# Fitting an antibody to prefoldin subunit 6

An aspartate, flanked by two more along one helical face, marks the middle of this site on prefoldin subunit 6 from Venturiales. Around these acidic residues lie alanines, leucines and several lysines. The binder is an antibody Fv. All structures and binding effects described here are predicted by computation, and none was measured in a laboratory.

Target sequence: MSDPQKQLQALSDAYTDLQNDLTTLITKRRTLSSQLTESTSVQTTLSPLPPKNQIYKLVGPVLLKQDKADATMSVDARVKFIEGRISEVETQIADTQAKMEGVRGEIIQLQSRMEQPQGAGKGVKA

Starting design: VH: QVQLLESGAELARPGASVKLSCKASGYLFKFYKGQWVRQRPGQGLEWIGAIFAYFDSARYSQKFKGKATLTADTSSSTASMQLSSLASEDSAVYYCARRKQKMGYWGQGTSVTVSS VL: DIQMTQSPSSLSASLGGKVTITCKANQDASGNLAWYQHKPGKGPRLLIYYESQLSSGISSRFSGSGSGRDYSFSISNLEPEDAATYYCLQYDGLFVTFGGGTKLEIK

Predicted structure:
Amino acid sequence: MSDPQKQLQALSDAYTDLQNDLTTLITKRRTLSSQLTESTSVQTTLSPLPPKNQIYKLVGPVLLKQDKADATMSVDARVKFIEGRISEVETQIADTQAKMEGVRGEIIQLQSRMEQPQGAGKGVKA
Amino acid sequence: QVQLLESGAELARPGASVKLSCKASGYLFKFYKGQWVRQRPGQGLEWIGAIFAYFDSARYSQKFKGKATLTADTSSSTASMQLSSLASEDSAVYYCARRKQKMGYWGQGTSVTVSS
Amino acid sequence: DIQMTQSPSSLSASLGGKVTITCKANQDASGNLAWYQHKPGKGPRLLIYYESQLSSGISSRFSGSGSGRDYSFSISNLEPEDAATYYCLQYDGLFVTFGGGTKLEIK
């Protein structure tokens, strides 16, 4: 049997936990967006190059020749991967926001019931 | 006072399943995320997943998708984890924890031994 | 997923001394990094959360700092009971990731 004060505290804790989740997810989206910008910049640089243009990749202390087709495929795959990760994070942000709105509604409802005079249980009155 | 009491040690054969439980007391169970973590012998801590009973939602580490299934029973304040298709590498101590912005409360651990 | 590289993997130190352990993330891990102490036969014990906040009941000999990808944890005035394995933990809003752990021996 729960005390309304304990329930209010638990709902407040759940809201705070979701708020922290949301902050973390927004930061993750910002990082992924920055990575996407970097990768699309490389993609834009590669696109107009002739097929036989010399491209080099630094592997440790050594520069290795890299074919434009291989470089383009690698960058395109990375862009697609990052875009997928952003889409997942945005879905989680929306889900988290919806959960926060639901918890907020329950908090308001419980607070309204706690402001009622004793003798009616702690039910909500209009 | 917050307490998490985990079920007793399990001995299982390869390919079997076990269900571990974690009985919570001292707080309103459904409003807090429950977490599961394991430690294999000689290894570090690994996060398995989390369950939020209020939303009936569970989230899993990629490594444990298909291995672990998390459930919660609000009426008994009990979180459960089923481990399926057990192998020797699943021999470990399994912990449950409560998250309130941080995992400050932990169970005592349940030993699972998978022997051929 | 965020990956946490914790170092060193082990270390020894003298009573009354100070040690520092680091965790490095493979991407920005801001906002939700914690440090745990783990001794055999017991559940992990939360020491530091939100990078630098001391958990309730934890000695101020423990401290944490860092932001972005680089995080540090220190124990000053080492005591015999500080012998344990220490872990960083990152929560990214979806997943939890532990560092590999640092085994601390007191000699």
């Amino acid at each position: 049997m729960s005390d309304p004060q304990k329930q209010l505290q638990a709902l407040s804790d759940a809201y705070t936990d979701l708020q922290n989740d949301l902050t973390t997810l927004i930061t993750k989206r910002r990082t992924l967006s920055s990575q996407l910008t970097e990768s699309t910049s490389v993609q834009t640089t590669l696109s107009p190059l002739p097929p036989k243009n010399q491209i080099y990749k630094l592997v440790g202390p050594v520069l290795l020749k890299q074919d434009k087709a291989d470089a383009t495929m690698s960058v395109d795959a990375r862009v697609k991967f990052i875009e997928g990760r952003i889409s997942e994070v945005e879905t989680q942000i929306a889900d988290t926001q919806a959960k926060m709105e639901g918890v907020r509604g329950e908090i308001i409802q419980l607070q309204s019931r706690m402001e009622q005079p004793q003798g009616a249980g702690k039910g909500v009155k209009a | 006072q917050v307490q998490l009491l985990e079920s007793g040690a399990e001995l299982a054969r390869p390919g079997a399943s076990v269900k571990l439980s974690c009985k919570a007391s001292g707080y309103l169970f459904k409003f807090y995320k429950g977490q599961w973590v394991r430690q294999r012998p000689g290894q570090g801590l690994e996060w398995i997943g989390a369950i939020f009973a209020y939303f009936d939602s569970a989230r899993y580490s990629q490594k444990f998708k298909g291995k672990a299934t998390l459930t919660a029973d609000t009426s008994s304040s009990t979180a459960s984890m089923q481990l399926s298709s057990l192998a020797s590498e699943d021999s470990a101590v399994y912990y449950c924890a409560r998250r309130k912005q941080k995992m400050g409360y932990w169970g005592q651990g349940t030993s699972v031994t998978v022997s051929s | 997923d965020i990956q946490m590289t914790q170092s060193p993997s082990s270390l020894s130190a003298s009573l009354g001394g100070k040690v520092t352990i680091t965790c490095k993330a493979n991407q920005d891990a801001s906002g939700n990094l914690a440090w745990y102490q783990h001794k055999p036969g017991k559940g992990p014990r939360l020491l530091i959360y939100y990078e630098s906040q001391l958990s309730s009941g934890i000695s101020s000999r423990f401290s944490g700092s860092g932001s972005g990808r680089d995080y540090s944890f220190s124990i000053s005035n080492l005591e015999p009971e500080d012998a344990a394995t220490y872990y960083c933990l990152q929560y990214d809003g979806l997943f939890v990731t532990f560092g590999g752990g640092t085994k601390l021996e007191i000699k």

Binder residues carry H: for the heavy chain or L: for the light chain, while target residues, such as that central aspartate, D17, have no prefix. Numbering runs sequentially along each chain. Each mutant is made from, and compared with, the working design, meaning the best so far.

## 1. L:L94E

Q: What is the predicted consequence of L:L94E for binding?

A: Enhanced binding. In CDR-L3, the leucine rests against L25 and Q92. Glutamate gives up L25, but hydrogen-bonds to Q92 and forms salt bridges with K28 and R85. A polar side chain seems to suit these surroundings better. The mutation is kept.

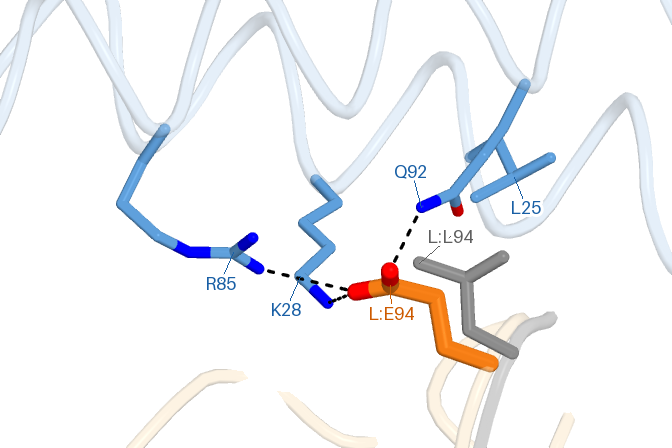
L:L94E beside L25, K28, R85 and Q92, with the old side chain gray, the new one orange and target residues blue. Each close-up shows one of several predicted models, with close polar atoms joined by dashes; a bond that most other predictions lack is treated as absent in the text.

## 2. L:D28E

Q: What does L:D28E do to the modelled interaction?

A: Nothing notable; it holds. This CDR-L1 aspartate has no lasting contact with the target, and the longer glutamate only grazes T31. Elsewhere, L:Y50 regains a hydrogen bond to N20, with no evident benefit. The mutation is not kept.

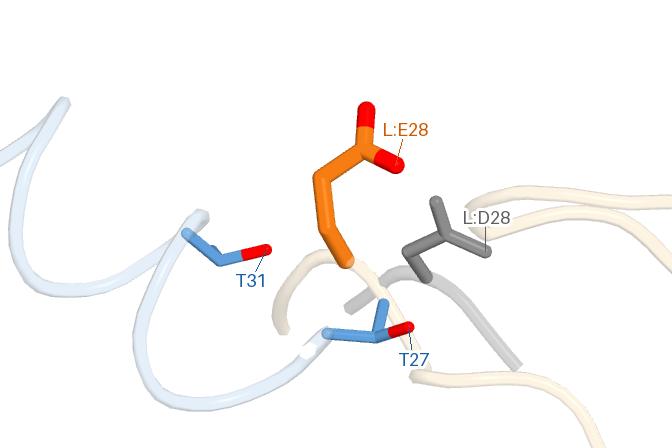
L:D28E with T27 and T31.

## 3. H:K100H/L:G93P

Q: Could H:K100H/L:G93P weaken the interaction?

A: Unlikely; it is predicted to strengthen it. In CDR-H3, lysine lies against D13, whereas histidine touches and hydrogen-bonds to both D13 and D17. In CDR-L3, glycine only skims T24 and L25, while proline settles against them and D21, and may also stiffen the loop. The H:K33 salt bridge to D17 and the L:Y91 contacts with D21 are lost. Both mutations are kept, though neither can be credited alone.

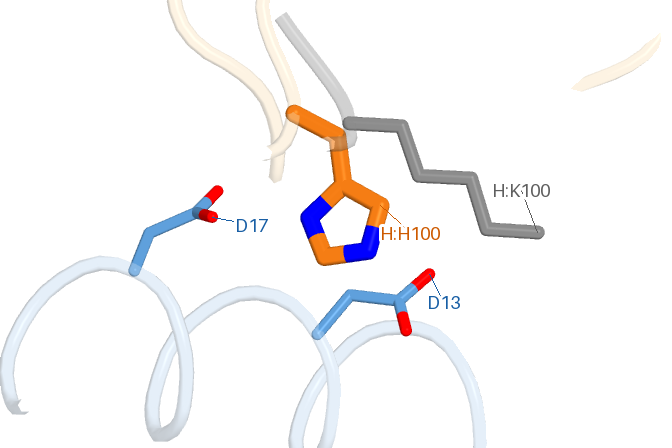
H:K100H with D13 and D17.

## 4. H:Y54E

Q: True or false: H:Y54E would outperform the working design.

A: False, it is predicted to bind far worse. The CDR-H2 tyrosine lies against L11, V103 and E106 and hydrogen-bonds to E106. Glutamate holds none of these, and the binder shifts, drawing H:L28 and H:F31 away from Q7. Losing the ring and bringing a negative charge toward E106 probably both hurt. Tyrosine stays.

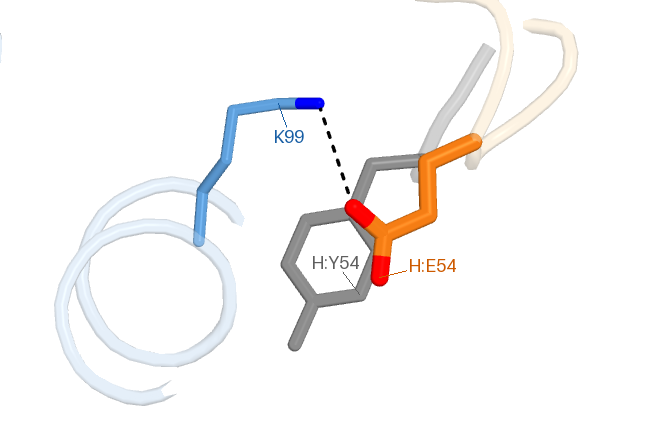
H:Y54E with K99, the old binder laid onto the new pose.

## 5. H:F31L/H:Y54F

Q: Should I expect H:F31L/H:Y54F to leave binding intact, or change it?

A: Expect a change for the worse. In CDR-H1, leucine keeps the contacts with A10 and L11 but no longer reaches Q7. H:F54, lacking tyrosine's hydroxyl, loses the hydrogen bond to E106, and it also leaves L11. Either trimmed side chain could be responsible, and both mutations are dropped.

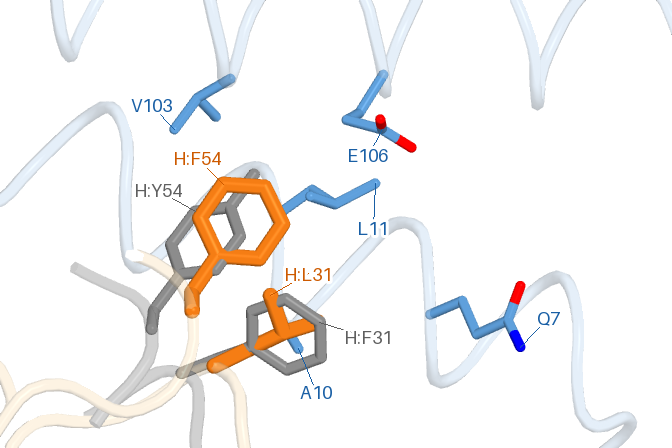
H:F31L/H:Y54F with Q7, A10, L11, V103 and E106.

## 6. H:F55D

Q: Which direction does the predicted affinity move with H:F55D?

A: Sharply downward. This CDR-H2 phenylalanine nestles among L18, K99 and V103. Aspartate trades that fit for a salt bridge with K99. Even with polar contacts gained by H:S57 and L:E94, charge pairing appears a poor substitute for covering this nonpolar patch. Phenylalanine stays.

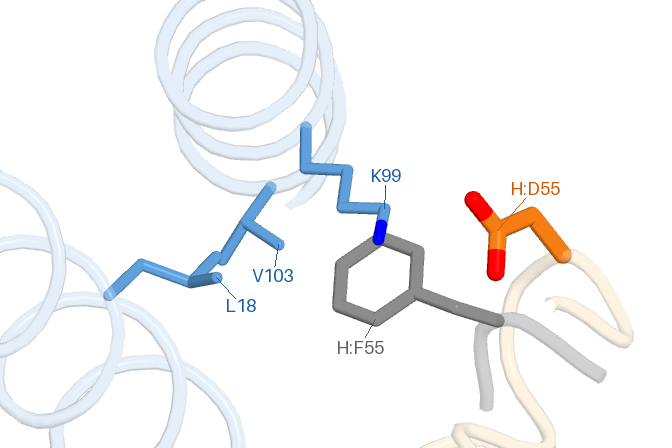
H:F55D with L18, K99 and V103.

## 7. H:F55E

Q: How would you summarise the computed effect of H:F55E?

A: Greatly reduced binding. Glutamate is long enough both to lie along K99 and to pair with its charge, yet the ring's contacts with L18 and V103 vanish. Extra reach apparently cannot replace a hydrophobic surface. The mutant is discarded.

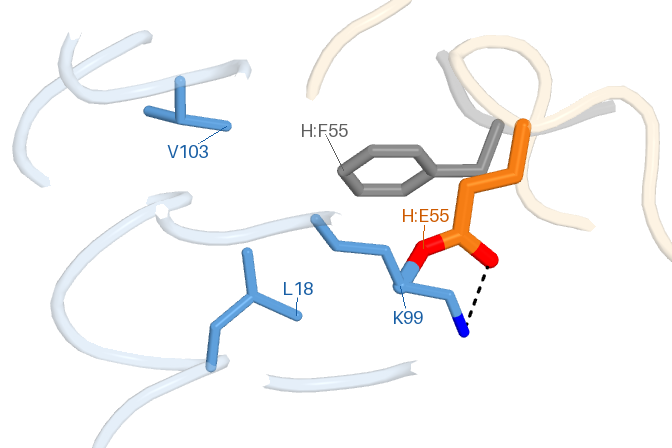
H:F55E with L18, K99 and V103.

## 8. H:F55W

Q: What does H:F55W do to the modelled interaction?

A: It loosens it. Tryptophan meets L18, K99 and V103 just as phenylalanine does, so the contacts do not explain the loss. The larger ring may fit less comfortably. The working design is unchanged.

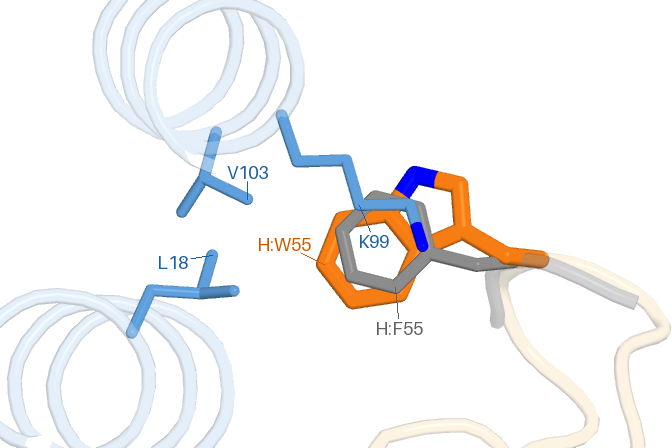
H:F55W with L18, K99 and V103.

## 9. L:E94T

Q: Could L:E94T weaken the interaction?

A: Unlikely; it is predicted to stay similar. In the current working design, L:E94 touches and hydrogen-bonds to Q92, but its earlier salt bridges are no longer steady. Threonine preserves the hydrogen bond, which suggests that this bond matters more than the charge. Glutamate stays.

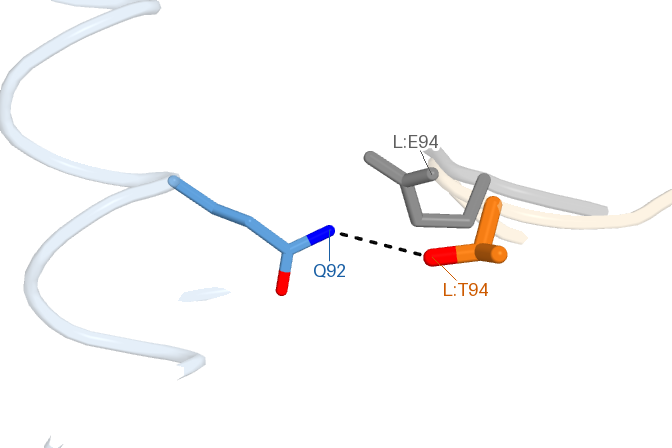
L:E94T with Q92.

## 10. H:F31Y

Q: True or false: H:F31Y would outperform the working design.

A: False, the two are predicted to tie. Tyrosine keeps the ring against Q7, A10 and L11 and adds a hydrogen bond to Q7. That bond may do little more than replace one to water. The mutation is not kept.

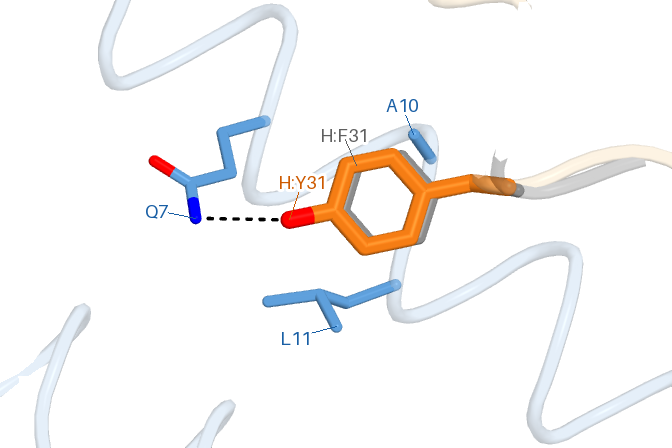
H:F31Y with Q7, A10 and L11.

## 11. H:K33R/H:F52W

Q: Should I expect H:K33R/H:F52W to leave binding intact, or change it?

A: Expect a change for the better. In CDR-H1, arginine maintains lysine's salt bridge to D21. In CDR-H2, phenylalanine hardly reaches A14, whereas tryptophan spreads across A14, D17 and L18. Meanwhile H:Y54 leaves L11 and V103, and H:R99 loses a salt bridge to D21. The broader ring plausibly fills a gap, but neither mutation is tested alone. Both are kept.

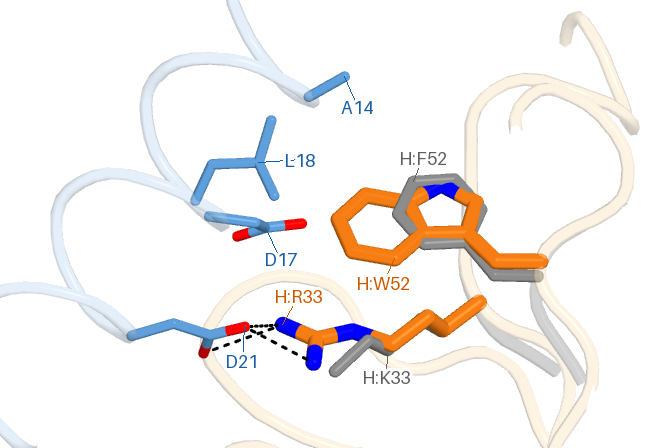
H:K33R/H:F52W with A14, D17, L18 and D21.

## 12. H:Y54K/H:F55E

Q: Which direction does the predicted affinity move with H:Y54K/H:F55E?

A: Downward. Lysine replaces tyrosine's hydrogen bond and close contact with E106 by a salt bridge. Glutamate touches K99 but abandons L18 and V103, and H:W52 slips off D17. Matching the target's charges seems not to repay the loss of the rings. Neither mutation is kept.

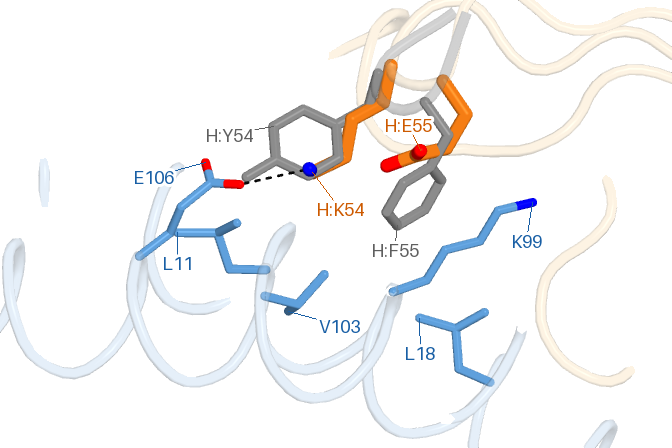
H:Y54K/H:F55E with L11, L18, K99, V103 and E106.

## 13. H:F31Y

Q: What is the predicted consequence of H:F31Y now that H:R33 and H:W52 are in place?

A: Essentially unaltered binding. Tyrosine again covers Q7, A10 and L11 and adds a hydrogen bond to Q7. The ring it shares with phenylalanine appears to do the useful work. Phenylalanine stays.

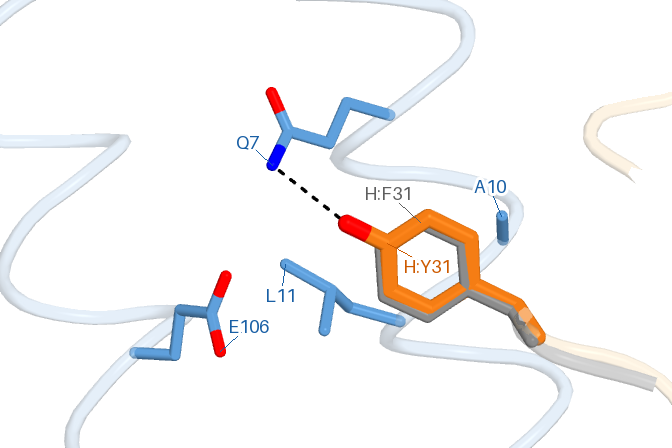
H:F31Y with Q7, A10, L11 and E106.

## 14. H:Y54N/L:P93R

Q: What does H:Y54N/L:P93R do to the modelled interaction?

A: It loosens it. The short asparagine only brushes E106, to which tyrosine hydrogen-bonds. Arginine keeps proline's contacts with D21 and L25 but loses T24. The hydrogen bonds from L:N32 to T24 and from L:E94 to Q92 also disappear. With both loops disturbed, the cost cannot be assigned to either mutation, and both are dropped.

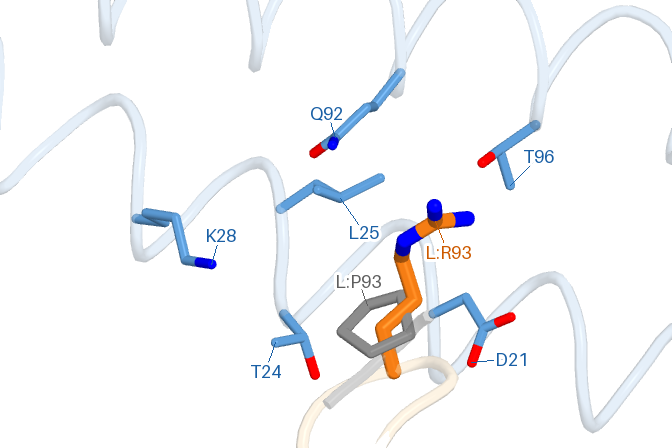
L:P93R with D21, T24, L25, K28, Q92 and T96.

## 15. H:R33L/H:F55S

Q: Could H:R33L/H:F55S weaken the interaction?

A: Yes, it is predicted to weaken it greatly. Leucine cannot form arginine's salt bridge to D21, and serine loses the ring's hold on L18, K99 and V103. Neither stays in contact with the target, and the binder shifts, moving H:F31 from Q7 and A10 to V103 and E106. Two anchors are probably lost at once, in unknown shares. The mutant is discarded.

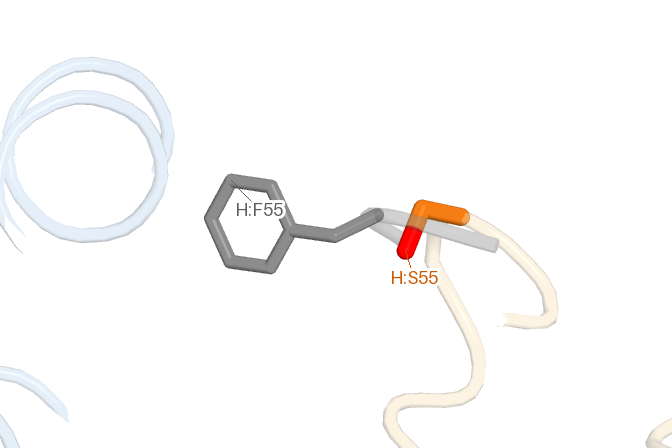
H:F55S, the old binder laid onto the new pose, with no target residue close enough to draw.

## 16. L:D92E

Q: True or false: L:D92E would outperform the working design.

A: False, the prediction is a tie. Either acidic residue at this CDR-L3 position forms a salt bridge with K28, whose flexible side chain presumably accommodates both lengths. Aspartate stays.

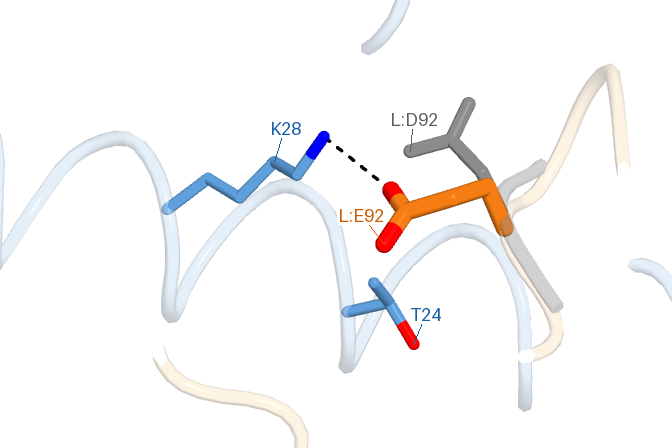
L:D92E with T24 and K28.

## 17. H:L28R/H:R99K

Q: Should I expect H:L28R/H:R99K to leave binding intact, or change it?

A: Expect it to remain intact. In CDR-H1, arginine keeps leucine's contacts with Q7 and A10 but loses K6. In CDR-H3, H:R99 only skims D17 and D21, and lysine likewise grazes D17. L:Y91 regains its hydrogen bond to D21. These changes may be minor or may cancel, and neither mutation is kept.

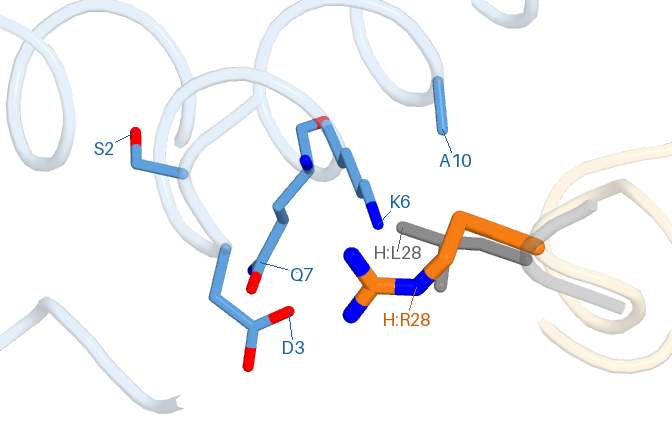
H:L28R with S2, D3, K6, Q7 and A10.

## The resulting design

The best design is mutant 11, which carries H:K33R/H:F52W/H:K100H/L:G93P/L:L94E. It is predicted to bind far better than the starting design, and its interface is modelled with confidence.

Final sequence: VH: QVQLLESGAELARPGASVKLSCKASGYLFKFYRGQWVRQRPGQGLEWIGAIWAYFDSARYSQKFKGKATLTADTSSSTASMQLSSLASEDSAVYYCARRHQKMGYWGQGTSVTVSS VL: DIQMTQSPSSLSASLGGKVTITCKANQDASGNLAWYQHKPGKGPRLLIYYESQLSSGISSRFSGSGSGRDYSFSISNLEPEDAATYYCLQYDPEFVTFGGGTKLEIK

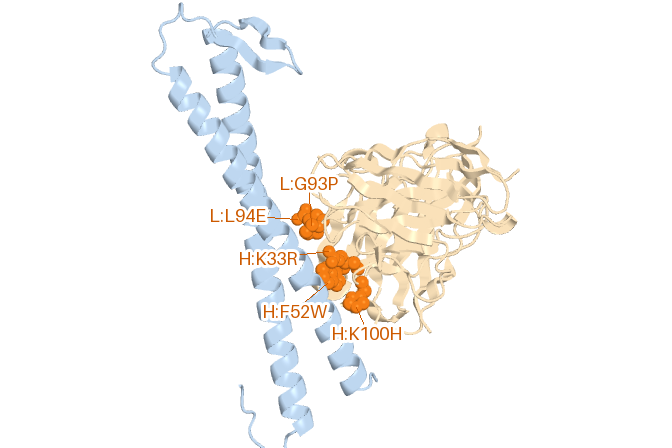
The whole final complex, with the target pale blue, the binder pale orange and side chains that differ from the start as orange spheres.

## What this target wants from a binder

The predictions favor aromatic rings over the nonpolar parts of the helices. The clearest case is H:F55 against L18, K99 and V103, where even tryptophan does worse. They also favor tyrosine at H:54 beside E106, and accept phenylalanine or tyrosine at H:31 over Q7, A10 and L11.

Along the acidic face, the favored design places H:H100 at D13 and D17, H:W52 across A14, D17 and L18, the positive H:R33 at D21, and the compact L:P93 against D21, T24 and L25. These arrive in pairs, so their individual worth is uncertain. Nearby, the predictions favor a hydrogen-bonding partner for Q92 at L:94, either glutamate or threonine, and accept either acidic residue at L:92 opposite K28.

The main thing to avoid is replacing the rings at H:54 and H:55 with charged or small polar side chains. Every such mutant has weaker predicted binding, even when it gains a salt bridge.